A binder for this site had to solve a problem of mixed chemistry. The target, a DUF6455 domain-containing protein from Rhodobacterales, presented helices on which phenylalanines and isoleucines lay close to arginines and glutamates. Oily groups generally favor being covered, while charged ones give up their water only at a cost.

The target sequence was: MTTSLFETTIGAFEERMALRRKMLNVTGVTLPKRRIPKDVEDKIRDTIINCYECKSGETCASWLATAEDGVPPPAFCPNRDTILRLKADGYTQEPGA

The starting design, a 94-residue minibinder, was: SPNMEFIERGARIAARRNGVSKRDLDRFIANIRANAAVWEKYAPKIMALSPEDLEGSMMLMLRIHKWYVYNGLPDPSPAESEAFLRDIMALIDQ

Co-folded model of the target and the binder:
């Protein structure tokens, strides 16, 4: 029972992080994987914790299933303001850039 | 501190039993030490755990830590470690 509980818990964390990645991708955020500036690191950490604690996971999954690339982040998403700030700071995937 | 020695020993035992590499364990231990204030806060609950729950808790924290590393992020911050430990202890208390 205890092992099953812990395996279920890590799976839920990983599922929330997958939703986080999909949300960032769909809304047009590209995050660096190396040498992350401190202010960007703080925002990335905010998105991790916000998704980890988010109570709208089913809504998020449903929304993502039909969302088109480039849509603005939805109102229910706790990362909406952070996503908009990251995009304003240039953390986007630019064609031909 | 005796609390941190217990916690680090628990992490080492859990890692050994689960085949965690020395490199991953050493990095995890370094992060525990960097976040000692948080781990000290939860030490009474951690020290009261059964060996099975201690092992599971350590492995859960280690797997989250490795997720950060895999994603190119610095090791978990004190605030992040506290959020995870809080939830792990709450799960055990259920």

All structures and outcomes here were computed predictions, not measurements. Each mutant made one swap in the running best and was compared with it.

D87V, in the binder's fourth helix, left the ranking about where it was. Asp87 had rested against the target's Tyr52 and hydrogen-bonded to it, and valine kept the contact without the bond. Elsewhere, binder Ala83 picked up target Ile49, while binder Leu91 let go of target Leu5. These changes may have offset one another, and Asp87 stayed.

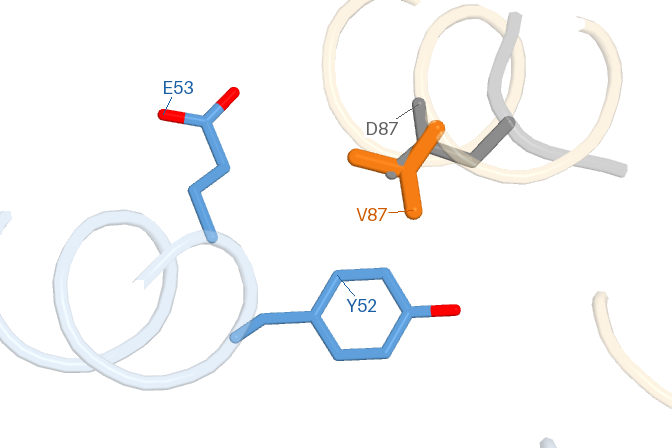
D87V beside target Tyr52 and Glu53, with the old side chain in gray, the new one in orange and target residues in blue. These views use one predicted model apiece and draw its polar contacts as dashes; a bond that most other predictions lack is treated as absent in the text.

Y68Q, in the third helix, came out behind in the prediction. The tyrosine had leaned on the target's Ile48, but the glutamine mutant could not be placed reliably, so its contacts were unknown. A flexible, polar amide was plausibly a worse partner for isoleucine than a broad ring. The starting design remained the running best.

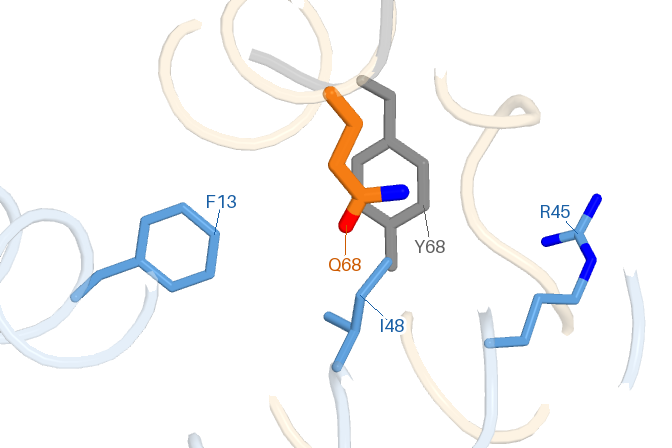
Y68Q with target Phe13, Arg45 and Ile48.

W67V, one position earlier, ranked far higher and became the running best. Valine touched the same target residues as tryptophan had, Phe13, Met17 and Ile48, but the binder settled into a different pose. Its Leu60 moved from target Phe6 and Thr9 to Phe13, its Arg63 also reached Phe13, and its Asp53 met Phe6. A backbone hydrogen bond from binder Asp75 to target Arg45 was lost. The bulky indole may have propped the helix away from a seat that compact valine allowed.

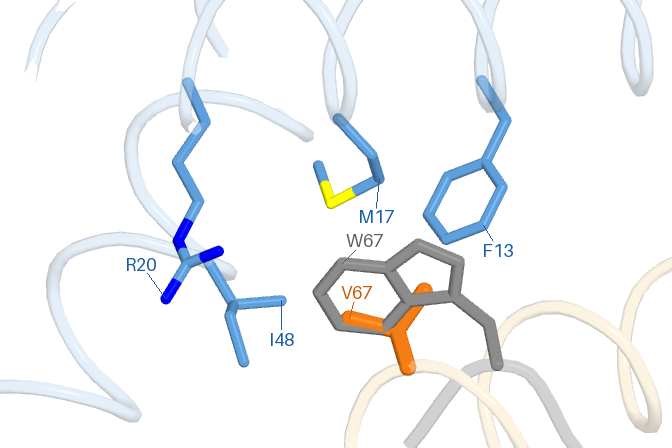
W67V among target Phe13, Met17, Arg20 and Ile48.

G56W, earlier in the third helix, made a much poorer predicted binder and was dropped. Glycine had only grazed the target's Phe6 and Ile10, whereas tryptophan pressed against both. The binder also gained backbone hydrogen bonds to target Arg45 and a contact with Ile49. However, its Asp53 lost Phe6, and its Leu60 and Arg63 lost Phe13. Those contacts had arrived with Val67, suggesting that the new ring undid that fit.

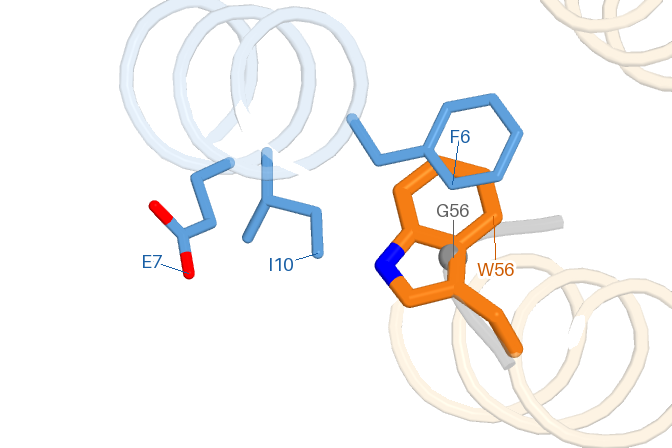
G56W next to target Phe6, Glu7 and Ile10.

S57R, at the neighboring position, was expected to reduce affinity sharply. Serine had barely reached the target's Phe6. Arginine lay against it, but Ile88 and Ile92 of the binder's fourth helix lost their hold on that ring. The long, charged side chain seemed to have displaced better hydrophobic partners, and serine was kept.

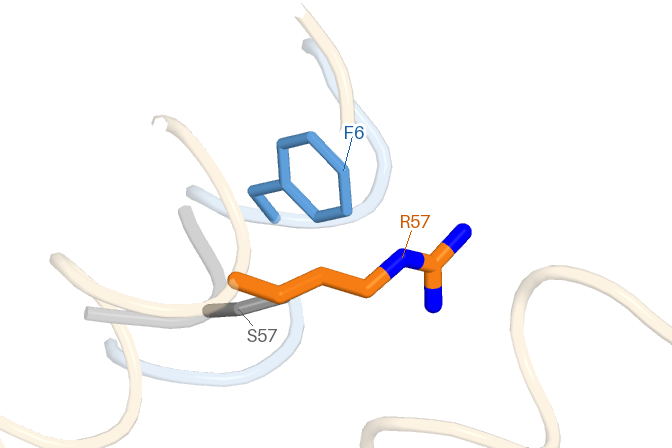
S57R and target Phe6.

Y70D, near the end of the third helix, came out ahead in the prediction and was carried forward with Val67. Both tyrosine and aspartate made only glancing contact with the target's Lys33, so the contacts did not explain the gain. A negative charge near that lysine might have helped, although no salt bridge appeared.

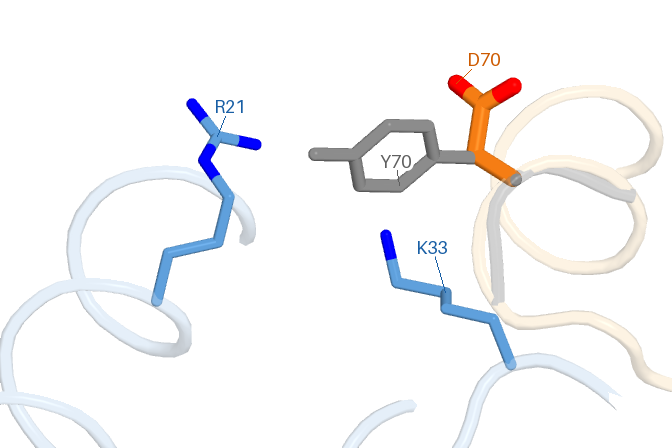
Y70D with target Arg21 and Lys33.

E52K reversed a charge near the start of the third helix and ranked about level with the running best. Glu52 had no consistent target partner in this pose, and lysine merely brushed the target's Ser4. The position was probably too peripheral for its charge to matter, and glutamate remained.

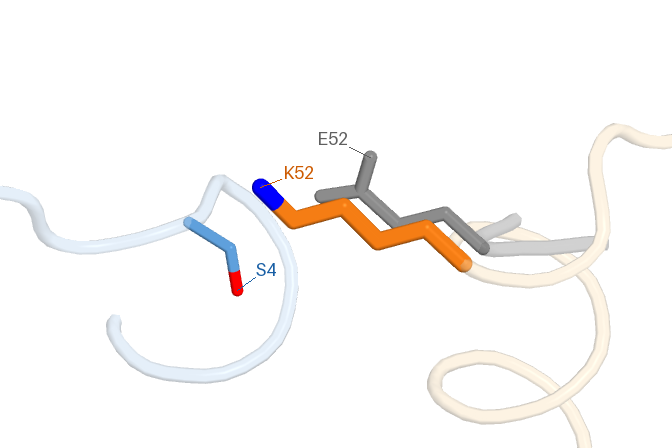
E52K near target Ser4.

With I92V, near the end of the fourth helix, predicted binding was essentially unchanged. Valine, one carbon smaller, sat against the target's Phe6 just as isoleucine had. Either branched side chain appeared able to supply that contact, and the running best kept Ile92.

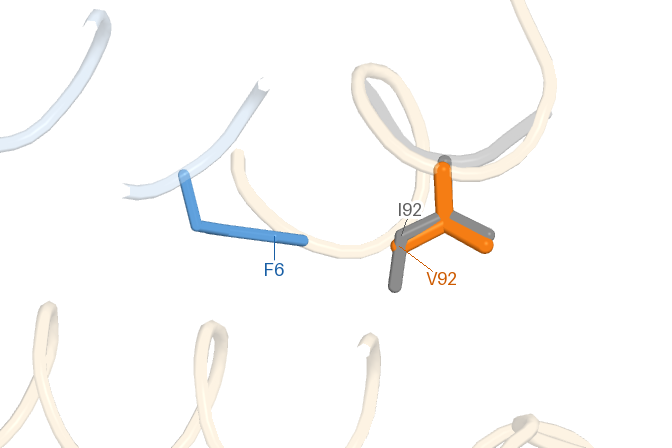
I92V beside target Phe6.

L73H, in the loop between the third and fourth helices, fell far behind in the prediction. Leucine had nestled against the target's Glu41, Ile44 and Arg45, probably using the carbon stems of the two charged residues as part of a greasy surface. The histidine mutant gave no trustworthy pose, so a mismatch with its polar ring could only be inferred. The swap was set aside.

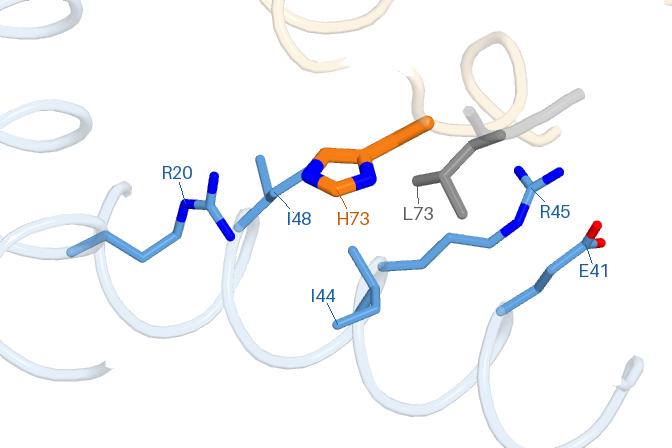
L73H with target Arg20, Glu41, Ile44, Arg45 and Ile48.

L73W put a larger ring at the same position and ranked far lower than the running best. Tryptophan left leucine's site for the target's Met17, Arg20 and Ile48, and the binder shifted. Its Val67 lost Met17, while its Arg63 left target Phe13 and traded a salt bridge with Glu14 for one with Glu7. Binder Leu60 returned to target Phe6 and Thr9, as in the starting design. Hydrophobic character apparently was not enough without a suitable size, and leucine stayed.

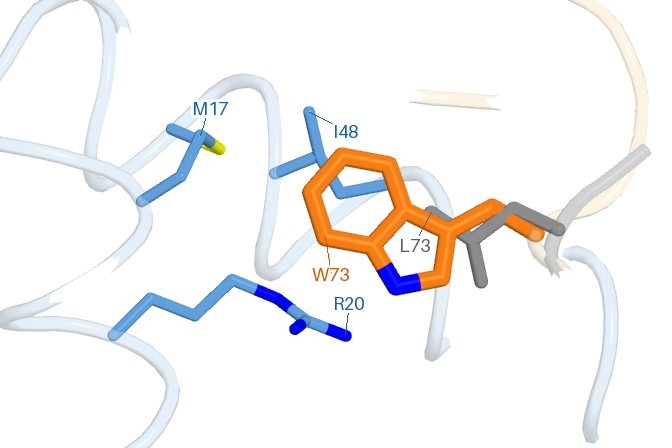
L73W with target Met17, Arg20 and Ile48, the old binder laid onto the new pose.

V67L added a single carbon in the third helix and produced a much poorer predicted binder. Valine had fitted against the target's Phe13, Met17 and Ile48, while the leucine mutant's placement was too uncertain to interpret. With tryptophan also well behind valine, this patch seemed to favor a short side chain branched close to the backbone. Val67 was retained.

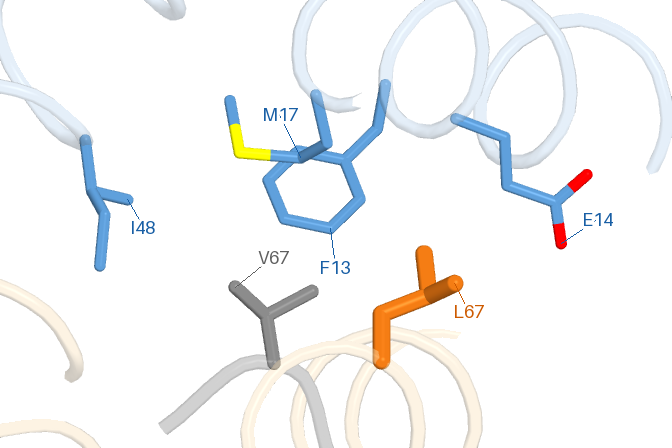
V67L among target Phe13, Glu14, Met17 and Ile48.

E52V made no appreciable difference to the ranking and was not adopted. Neither glutamate nor valine held a lasting contact with the target. Acidic, basic and hydrophobic residues had now fared alike at this end of the third helix, as might be expected outside the main interface.

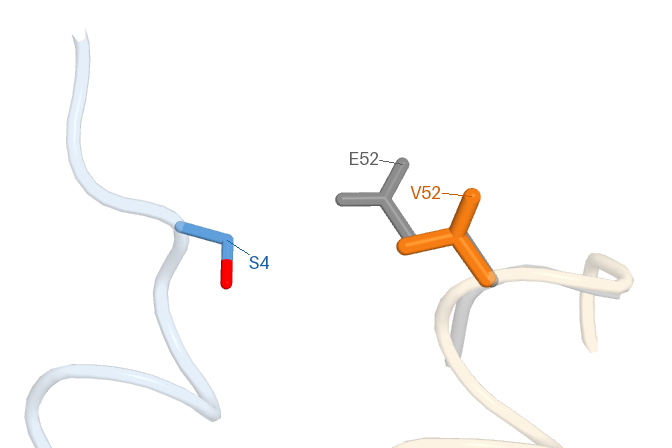
E52V near target Ser4.

S57Y, in the third helix, came out far behind in the prediction. Tyrosine turned serine's faint touch on the target's Phe6 into a full contact, but binder Leu91 lost both that ring and target Leu5. Binder Asp87 also lost its hydrogen bond to target Tyr52 and came close to the like-charged Glu53. Added contacts with target Thr9 and Ile48 evidently did not compensate. Like arginine, tyrosine seemed to crowd out the fourth helix, and Ser57 stayed.

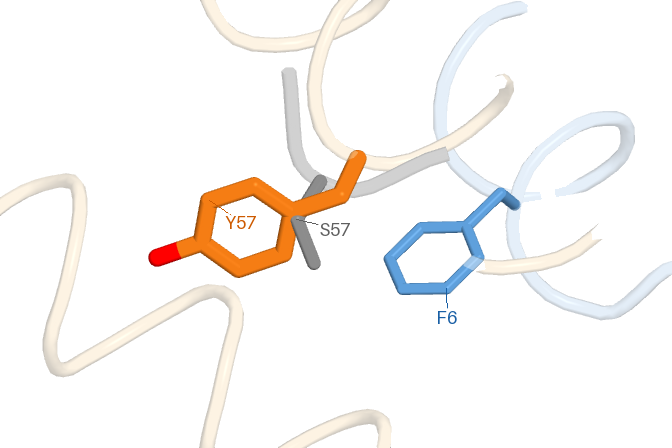
S57Y and target Phe6.

R63F, midway along the third helix, was expected to reduce affinity greatly. Arginine had lain along the target's Ile10 and Phe13 while forming a salt bridge with Glu14. Phenylalanine touched Phe13 and Glu14, but lost Ile10 and offered the carboxylate no countercharge. Arginine, which was kept, probably suited this border because it combined a carbon stem with a charged tip.

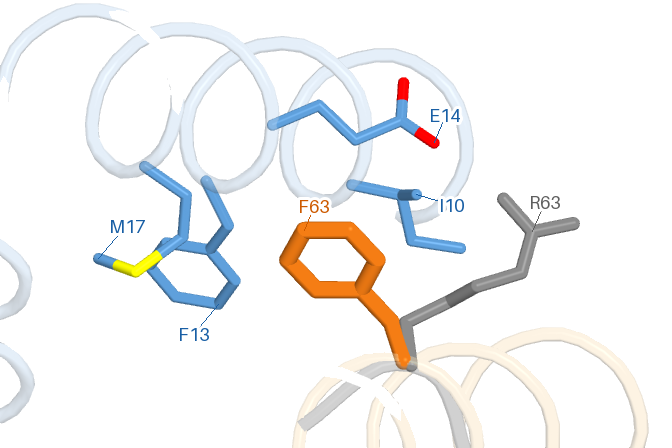
R63F with target Ile10, Phe13, Glu14 and Met17.

L73E brought a charge into the binder's loop, and the mutant ranked far lower. Glutamate formed a salt bridge with the target's Arg20 and touched Ile48, abandoning leucine's site on Glu41, Ile44 and Arg45. The pose moved much as it had with Trp73: binder Arg63 exchanged target Phe13 and Glu14 for Glu7, and this time binder Val67 lost Ile48. The new ion pair apparently could not repay the lost fit, so Leu73 remained.

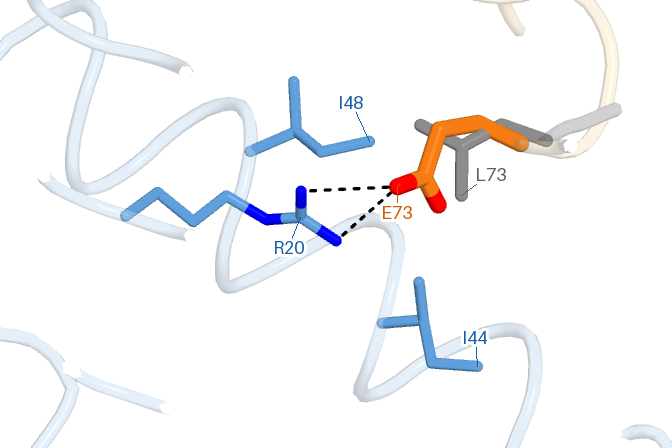
L73E with target Arg20, Ile44 and Ile48, the old binder laid onto the new pose.

D75G, in the same loop, was expected to enhance affinity and became the running best. Aspartate had lacked a stable target contact, whereas glycine made a backbone hydrogen bond to the target's Arg45. Binder Leu60 gained target Thr9, binder Arg63 moved its packing from target Phe13 to Glu14, and binder Tyr68 went from target Arg45 to Ile48, which binder Asn71 released. Glycine's flexibility may have let the loop approach Arg45 with less strain.

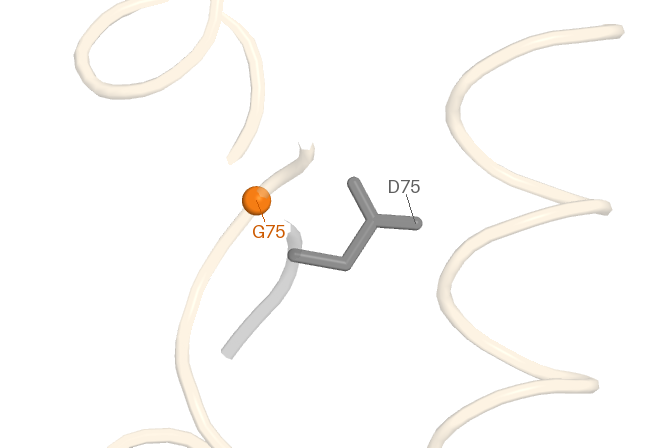
D75G, with no target residue close enough to be drawn.

The best design overall combined W67V, Y70D and D75G. It ranked far higher than the start, and its interface was predicted with confidence.

Its sequence was: SPNMEFIERGARIAARRNGVSKRDLDRFIANIRANAAVWEKYAPKIMALSPEDLEGSMMLMLRIHKVYVDNGLPGPSPAESEAFLRDIMALIDQ

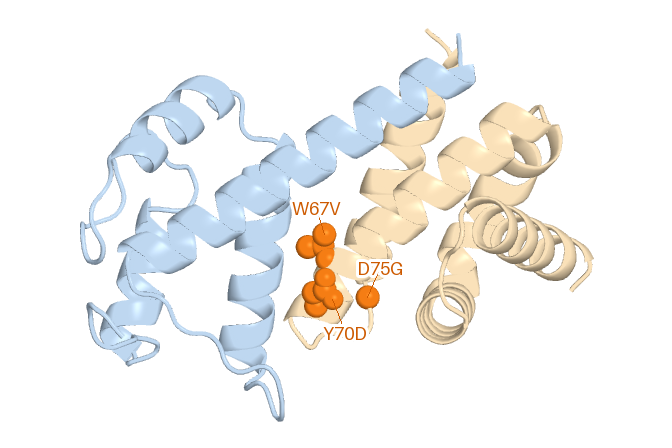
The whole final complex, with the target in pale blue, the binder in pale orange and the side chains that differ from the start as orange spheres.

Taken together, the predictions favored closely sized hydrophobic side chains over the target's oily surface. On the binder, that meant compact Val67 against target Phe13, Met17 and Ile48, the Tyr68 ring on target Ile48, and Leu73 against target Glu41, Ile44 and Arg45. Around the target's Phe6, they favored small residues at binder positions 56 and 57, which appeared to leave room for the binder's Asp53, Leu60, Ile88, Leu91 and Ile92.

At the polar margins, the preferred binder had Arg63 paired with target Glu14, aspartate at position 70 near target Lys33, and glycine at position 75 offering its backbone to target Arg45. Binder positions 52, 87 and 92 tolerated the swaps tried. The predictions argued against extra bulk at 56, 57 or 67, glutamine at 68, phenylalanine at 63, and a ring or negative charge at 73, even where the new side chain made a contact of its own.